# A helical minibinder against a DinB superfamily protein

The starting design was an 80-residue minibinder that lay against the helices of a DinB superfamily protein from Edaphobacillus lindanitolerans.

Target sequence: MSGFASKQSPTADKMDDKCAQVFRQIEFMHGSVLGMANVLTEADLAYRPWAGKRSLGELLGHMALLCSADLRLSDGDTEDQMKVYYRENRPDGLKESLLTLSRSVEELRGRYDLYTAASLEEKTTSWWGATYTRFGWLVQIAVHLAHHRGQLHSMLLTIGKDPERPLFE

Starting binder sequence: MTLLEQFLAKYPTFPSDALLARVESMTDKQKAEFKANLEAAIKAKKKAIAASTSGKDKDKLKSQLIDLQKAYNLFNILTQ

In silico complex, binder last:
């Protein structure tokens, strides 16, 4: 089996071309969330616009875990496993949240760098019954991140901290 | 060779833990220089994008700009 060569560089490996287009948007959203966070202080994290819904800090922590969490969901984690995951991994404060966000995006990239065309067609089902191909899960992750970025942006506007940044390329 | 140039030679996509480790090793002067060099690199990348006439080259430059902007924003958070 001498014909099997190891990869020369993780960054030199080609992500599937379609995945790369979706990931370009995820990377832009990642950067825009980091930019939004630059206008925040720790005190801002307590802001809670709606009773019984997430505070700004809780939303940011949820967004920080989003890529890693949705990978686990796509791998078949149960509802109870996901409850444990969120409880054990939820970041606290701005710095921890944004490091966690960056690590989770890097984990997602690392996984999709390794998927073959065949594995991208594999279907998996979430604990609540949603079935997607691996490619479909990447699209769902991008949509999920965009949804919460919209919530975050709205909260920033409401507290008078308009980041004045492009939301799209 | 600046600290940013040394970092980019090894880490062109700015892995978060590599950036954190670099920040933790820097003096305040080195942090200020690294930040200024990131700002200059972003400005230079935006200029190169505006001057590009190739869609393929422009897309590559835009991806590099995204990486630089992420690094800049994360660097600012890590150094607060």
């Amino acid at each position: 089996m001498s014909g099997f060569a190891s990869k020369q560089s993780p960054t030199a490996d080609k992500m599937d071309d379609k995945c790369a287009q979706v990931f370009r948007q995820i990377e832009f959203m990642h950067g825009s969330v980091l930019g939004m966070a630059n206008v925040l202080t720790e005190a801002d994290l307590a802001y809670r616009p709606w009773a019984g819904k997430r505070s700004l800090g809780e939303l940011l922590g949820h967004m920080a875990l989003l890529c890693s969490a949705d990978l686990r969901l796509s791998d078949g984690d149960t509802e109870d496993q996901m409850k444990v995951y969120y409880r054990e991994n939820r970041p606290d404060g701005l710095k921890e949240s944004l490091l966690t966000l960056s690590r989770s995006v890097e984990e997602l990239r690392g996984r999709y760098d390794l998927y073959t065309a065949a594995s991208l067609e594999e279907k998996t089902t979430s604990w609540w019954g949603a079935t997607y191909t691996r490619f479909g899960w990447l699209v769902q992750i991008a949509v999920h991140l965009a949804h919460h970025r919209g919530q975050l942006h709205s909260m920033l506007l409401t507290i008078g901290k308009d980041p004045e940044r492009p939301l799209f390329e | 060779m600046t600290l940013l140039e040394q970092f980019l030679a090894k880490y062109p996509t700015f892995p978060s833990d590599a950036l954190l480790a670099r920040v933790e090793s820097m003096t305040d002067k080195q942090k200020a220089e690294f930040k200024a060099n990131l700002e200059a690199a972003i400005k230079a990348k935006k200029k190169a994008i505006a001057a590009s006439t190739s869609g393929k080259d422009k897309d590559k430059l835009k991806s590099q700009l995204i990486d630089l902007q992420k690094a800049y924003n994360l660097f600012n958070i890590l150094t607060q």

Binder helix 4 made most of the interface. Its D59 and K70 formed salt bridges with target R24 and E27, while I66, N73, L74, I77 and L78 covered a surface running from target F28 past L34 and N38 to L99. On binder helix 2, S16 hydrogen-bonded to target E106, D17 paired with R103, and L20 rested on L99. All structures and binding outcomes here were computed, and none was measured.

## The C-terminus and the periphery

Trial 1 combined A to E at position 9, A to D at position 40 and Q to R at position 80, and predicted affinity increased. Binder positions 9 and 40 had no lasting target contact before or after. Whereas Q80 had only grazed target N38, the longer arginine hydrogen-bonded to the backbone of N38 and L40. That made it the likeliest contributor, though it was not isolated. All three mutations were carried forward.

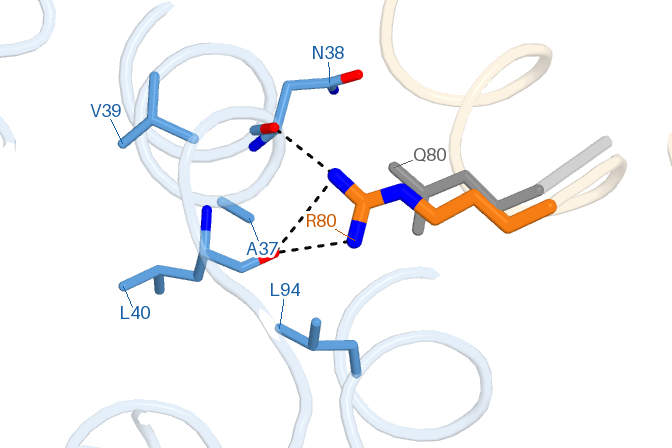
Q to R at position 80 near target N38 and L40, with the old side chain gray, the new one orange and target residues blue. Each close-up shows one of several predicted models, with close polar atoms joined by dashes; some don't hold up in repeat predictions, and the text doesn't count them.

Trial 2, T to N at position 13, was predicted to be tolerated, about level with the best design so far. Neither side chain held the target steadily from this binder loop, and threonine stayed.

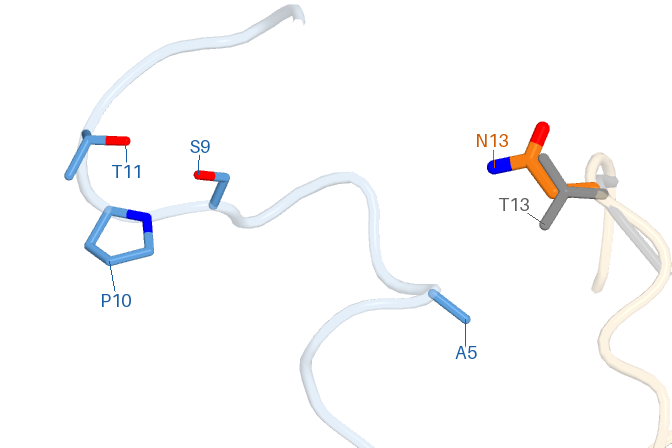
T to N at position 13, with target A5, S9, P10 and T11.

In trial 3, L to I at position 78 and R to Q at position 80 gave a large predicted loss. Binder L78 had touched target K95 and L99, but the β-branched isoleucine reached only K95. Glutamine also gave up the arginine's hydrogen bonds, so either mutation could have been responsible. Neither was kept.

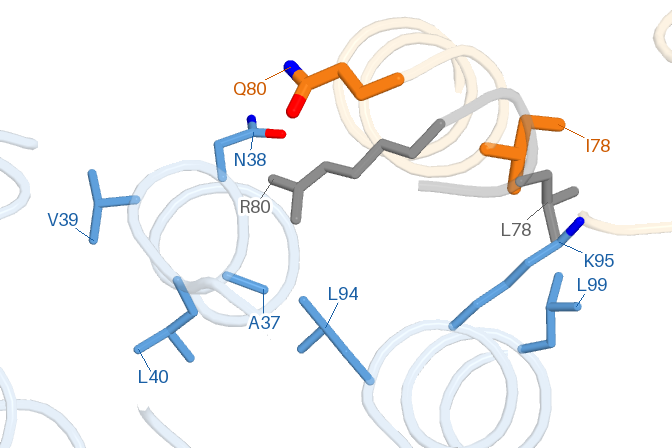
L to I at position 78 and R to Q at position 80, with target N38, L40, K95 and L99.

## Helix 2 and the surface around target L99

Trial 4 made P to Q at position 15 and S to M at position 16, and the pair was inferior by the score. Binder position 15 only brushed target E106 either way. Methionine kept the backbone hydrogen bond to E106 and traded serine's side-chain bond for packing against L99, S102 and R103. The extra bulk may have fitted poorly, or the proline may have helped shape the loop.

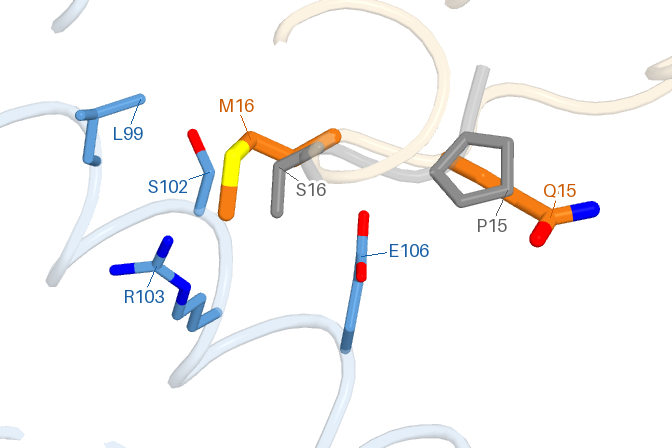
P to Q at position 15 and S to M at position 16, with target L99, S102, R103 and E106.

With D to L at position 17, trial 5 was expected to be a much weaker binder. Leucine still lay against target R103 but could not form the aspartate's salt bridge, suggesting that this site needed charge pairing more than nonpolar contact.

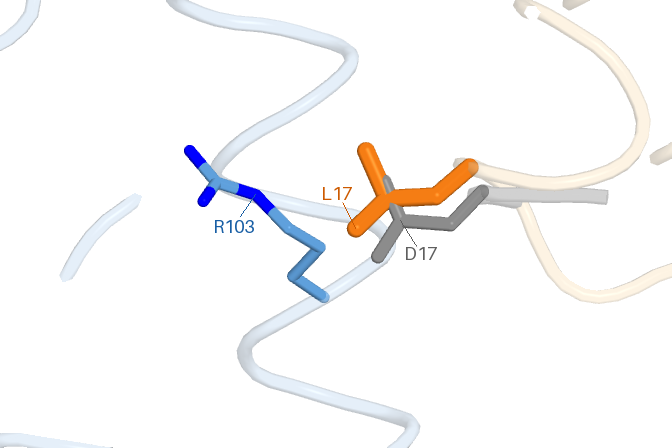
D to L at position 17, with target R103.

Trial 6 paired L to F at position 20 with L to R at position 74 and was predicted to be severely damaging. The binder's leucines had covered target L99 and L34/L98, respectively, and the variant could not be placed reliably. A charge among those target leucines was a plausible cause, though its effect was not separated from the phenylalanine's.

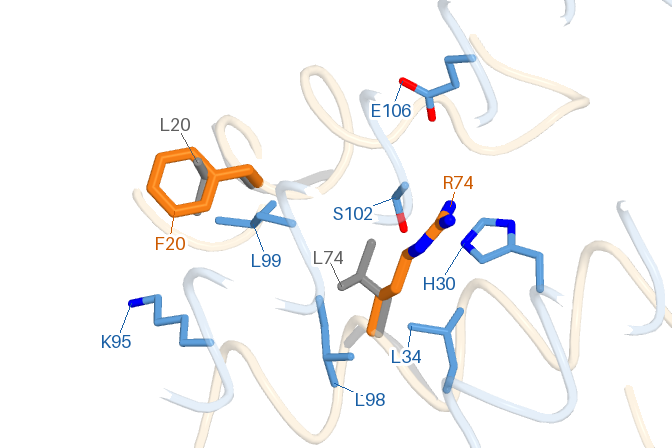
L to F at position 20 and L to R at position 74, laid onto the earlier design's pose near target L34, L98 and L99.

Trial 7 combined L to F at position 20, D to N at position 59 and R to Q at position 80, and predicted affinity decreased. Binder F20 still contacted target L99, which cast further suspicion on the arginine in trial 6. N59 reduced the salt bridge with target R24 to a hydrogen bond, and Q80 lost the hold on the backbone of N38 and L40. Either could have contributed, and the trial 1 design remained the best so far.

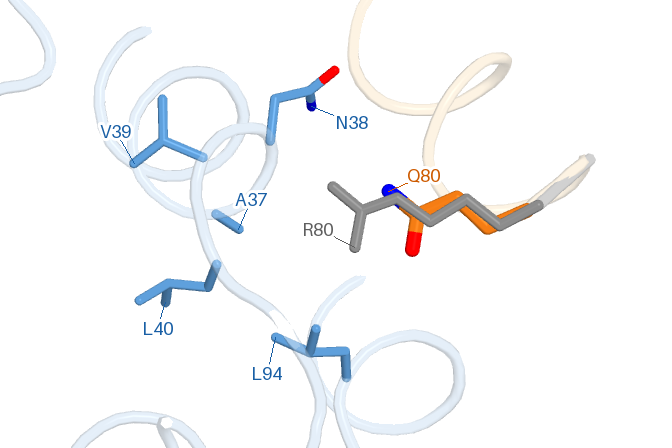
R to Q at position 80, with target N38, L40 and L94.

## Along helix 4

Trial 8 introduced D to E at position 59, L to F at position 74 and I to L at position 77, for a large predicted loss. Binder E59 kept the salt bridge to target R24, F74 added L99 to its contacts with L34 and L98, and L77 retained its packing and gained a backbone hydrogen bond to N38. These contacts did not explain the result, although binder K62 now sat near target R24, where like charges may have repelled.

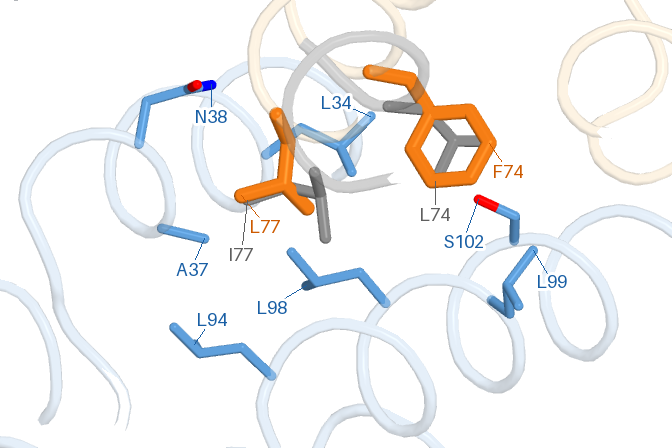
L to F at position 74 and I to L at position 77, with target L34, N38, L98 and L99.

I to V at position 66, in trial 9, left predicted affinity essentially unchanged. Valine met target E27 and F28 as isoleucine had, so the extra carbon seemed dispensable. Isoleucine was retained.

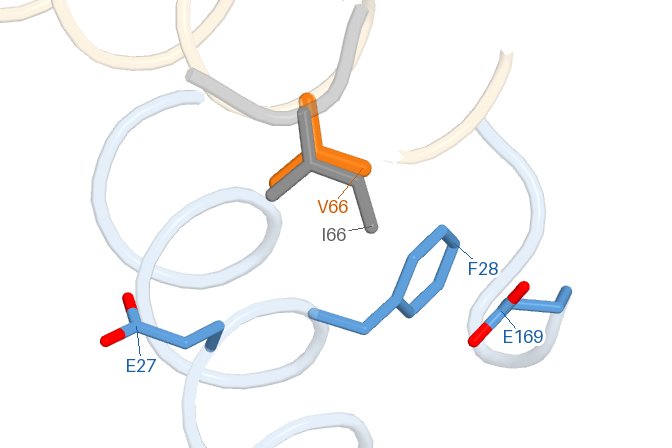
I to V at position 66, with target E27 and F28.

Trial 10, T to Y at position 13 with L to Y at position 78, was far inferior by the score. Binder Y13 found a new contact with target P10, while Y78 kept L99 but lost K95. As in trial 3, the replacement for L78 touched only one of its partners, hinting that leucine's shape suited the gap, though neither trial isolated it.

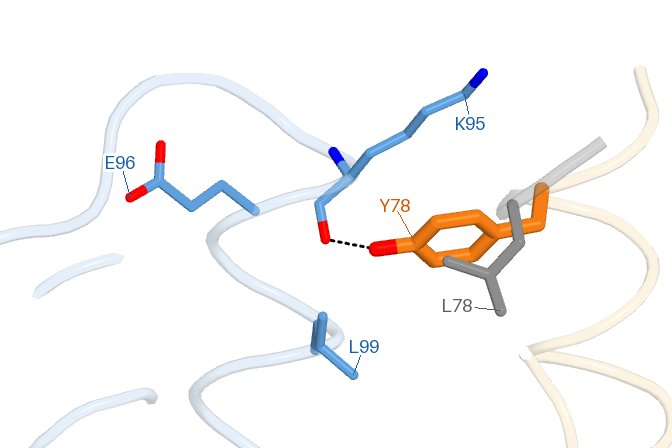
L to Y at position 78, with target K95, E96 and L99.

In trial 11, S to G at position 16, D to K at position 59 and L to A at position 78 sharply decreased predicted affinity. No dependable binding mode emerged. Glycine could have loosened binder helix 2, lysine put a positive charge where aspartate had paired with target R24, and alanine was probably too short to span K95 and L99.

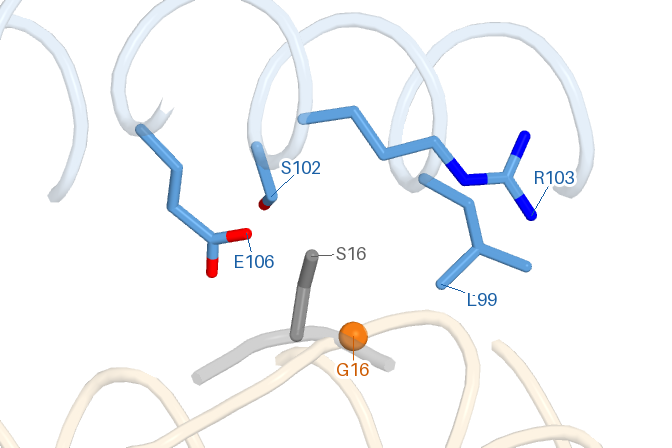
S to G at position 16, with target L99, S102, R103 and E106.

Trial 12, K to S at position 70, was predicted to be highly damaging. Binder K70 had paired its amine with target E27 and laid its aliphatic stem across H30, G31 and L34. Serine was too short for either job, which probably explained why the complex could no longer be modelled with confidence.

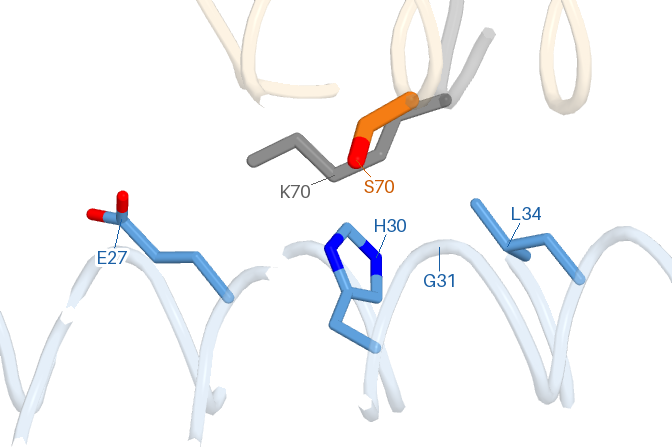
K to S at position 70, with target E27, H30, G31 and L34.

## The contacts near target E106 and N38

Trial 13, S to A at position 16, was predicted to be advantageous. The binder's backbone hydrogen bond to target E106 survived, while the side-chain bond disappeared. The hydroxyl was apparently unnecessary, and alanine may have favored the helix without methionine's bulk. Added to the trial 1 mutations, it gave the best design so far.

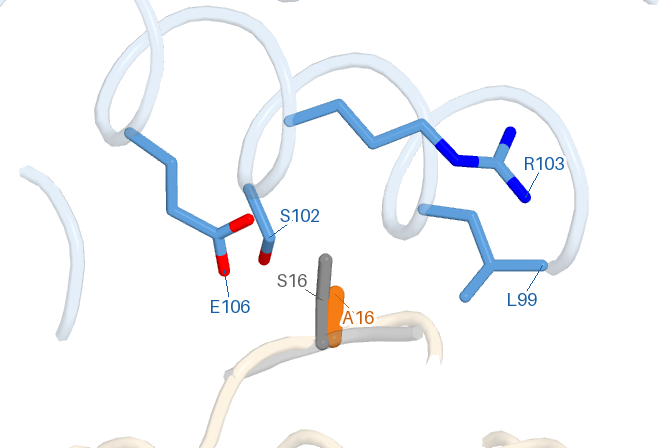
S to A at position 16, with target L99, S102, R103 and E106.

Trial 14 brought together F to Y at position 14, D to N at position 17 and L to W at position 74, and predicted affinity fell steeply. Binder position 14 remained at the fringe of target E106. N17 lost the R103 salt bridge, W74 exchanged L34 for L99, and A16 lost its backbone bond to E106. The missing charge echoed trial 5, but the large indole may also have disturbed the fit.

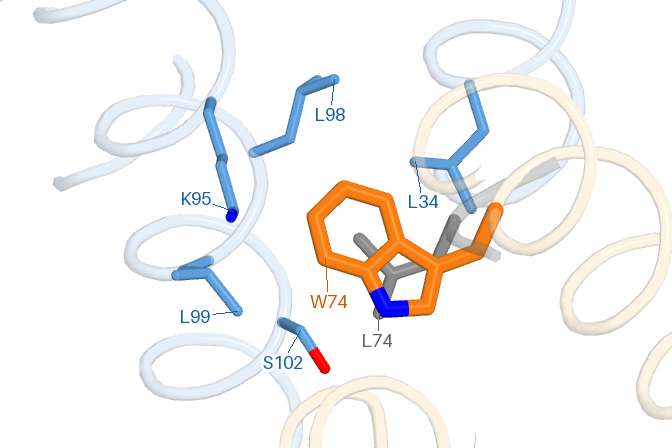
L to W at position 74, with target L34, L98 and L99.

Trial 15, with D to F at position 17 and I to L at position 77, was expected to be a far weaker binder. Binder F17 abandoned target R103 and found no other steady partner. L77 behaved as in trial 8, bonding to target N38 through its backbone, and binder K62 again approached R24. The lost salt bridge may have been explanation enough.

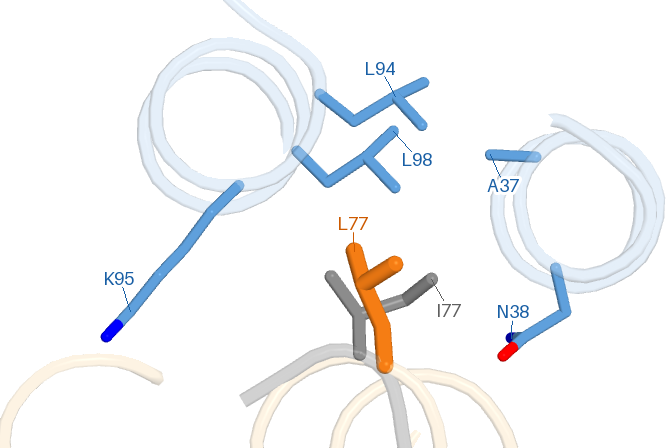
I to L at position 77, with target N38, L94, K95 and L98.

In trial 16, I to L at position 66 and N to S at position 73 produced a predicted gain. Binder L66 kept the packing on target E27 and F28. The smaller S73 lost G35 but retained L34 and the backbone bond to N38. Nearby, binder K70 and N76 gained hydrogen bonds to target H30 and N38, and I77 reached L94, although L74 left L34. Helix 4 may have settled more favorably, but neither mutation could be credited alone. Both were kept.

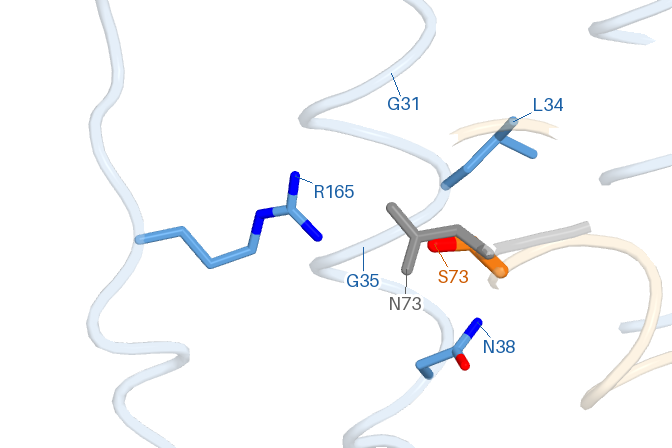
N to S at position 73, with target G31, L34, G35, N38 and R165.

## The interface as a whole

The trial 16 design was the best overall, carrying E9, A16, D40, L66, S73 and R80. It had a confidently modelled interface and was expected to be a much stronger binder than the start.

Final binder sequence: MTLLEQFLEKYPTFPADALLARVESMTDKQKAEFKANLEDAIKAKKKAIAASTSGKDKDKLKSQLLDLQKAYSLFNILTR

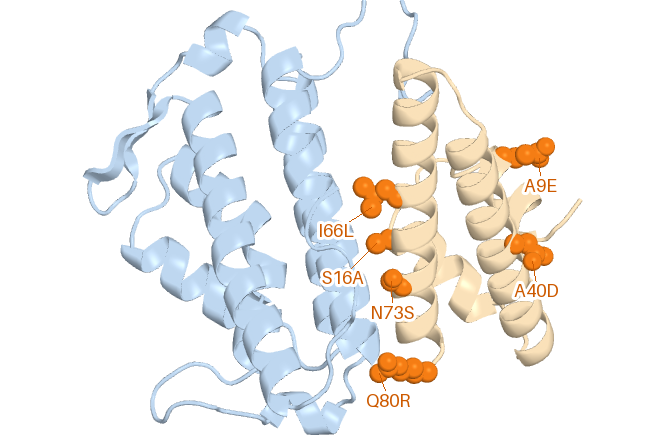
The final complex, with the target pale blue, the binder pale orange and side chains that differ from the start as orange spheres.

The predictions favored complementary charges around a nonpolar core. The clearest evidence was for binder D17 against target R103 and K70 against E27, each isolated by a single mutation. Combined mutations also supported an acid at binder position 59 facing target R24, and arginine at position 80 reaching the backbone of N38 and L40.

For the core, the predictions favored binder L20, L74, I77 and L78 over target L94, K95, L98 and L99, with an aliphatic residue at position 66 against F28. Alanine suited position 16, where the backbone held target E106, and serine served at position 73 alongside L66. The changes to avoid were removing the charge at 17, shortening K70 to serine and, less certainly, putting aromatic or charged side chains into the core, where added contacts did not ensure a predicted gain.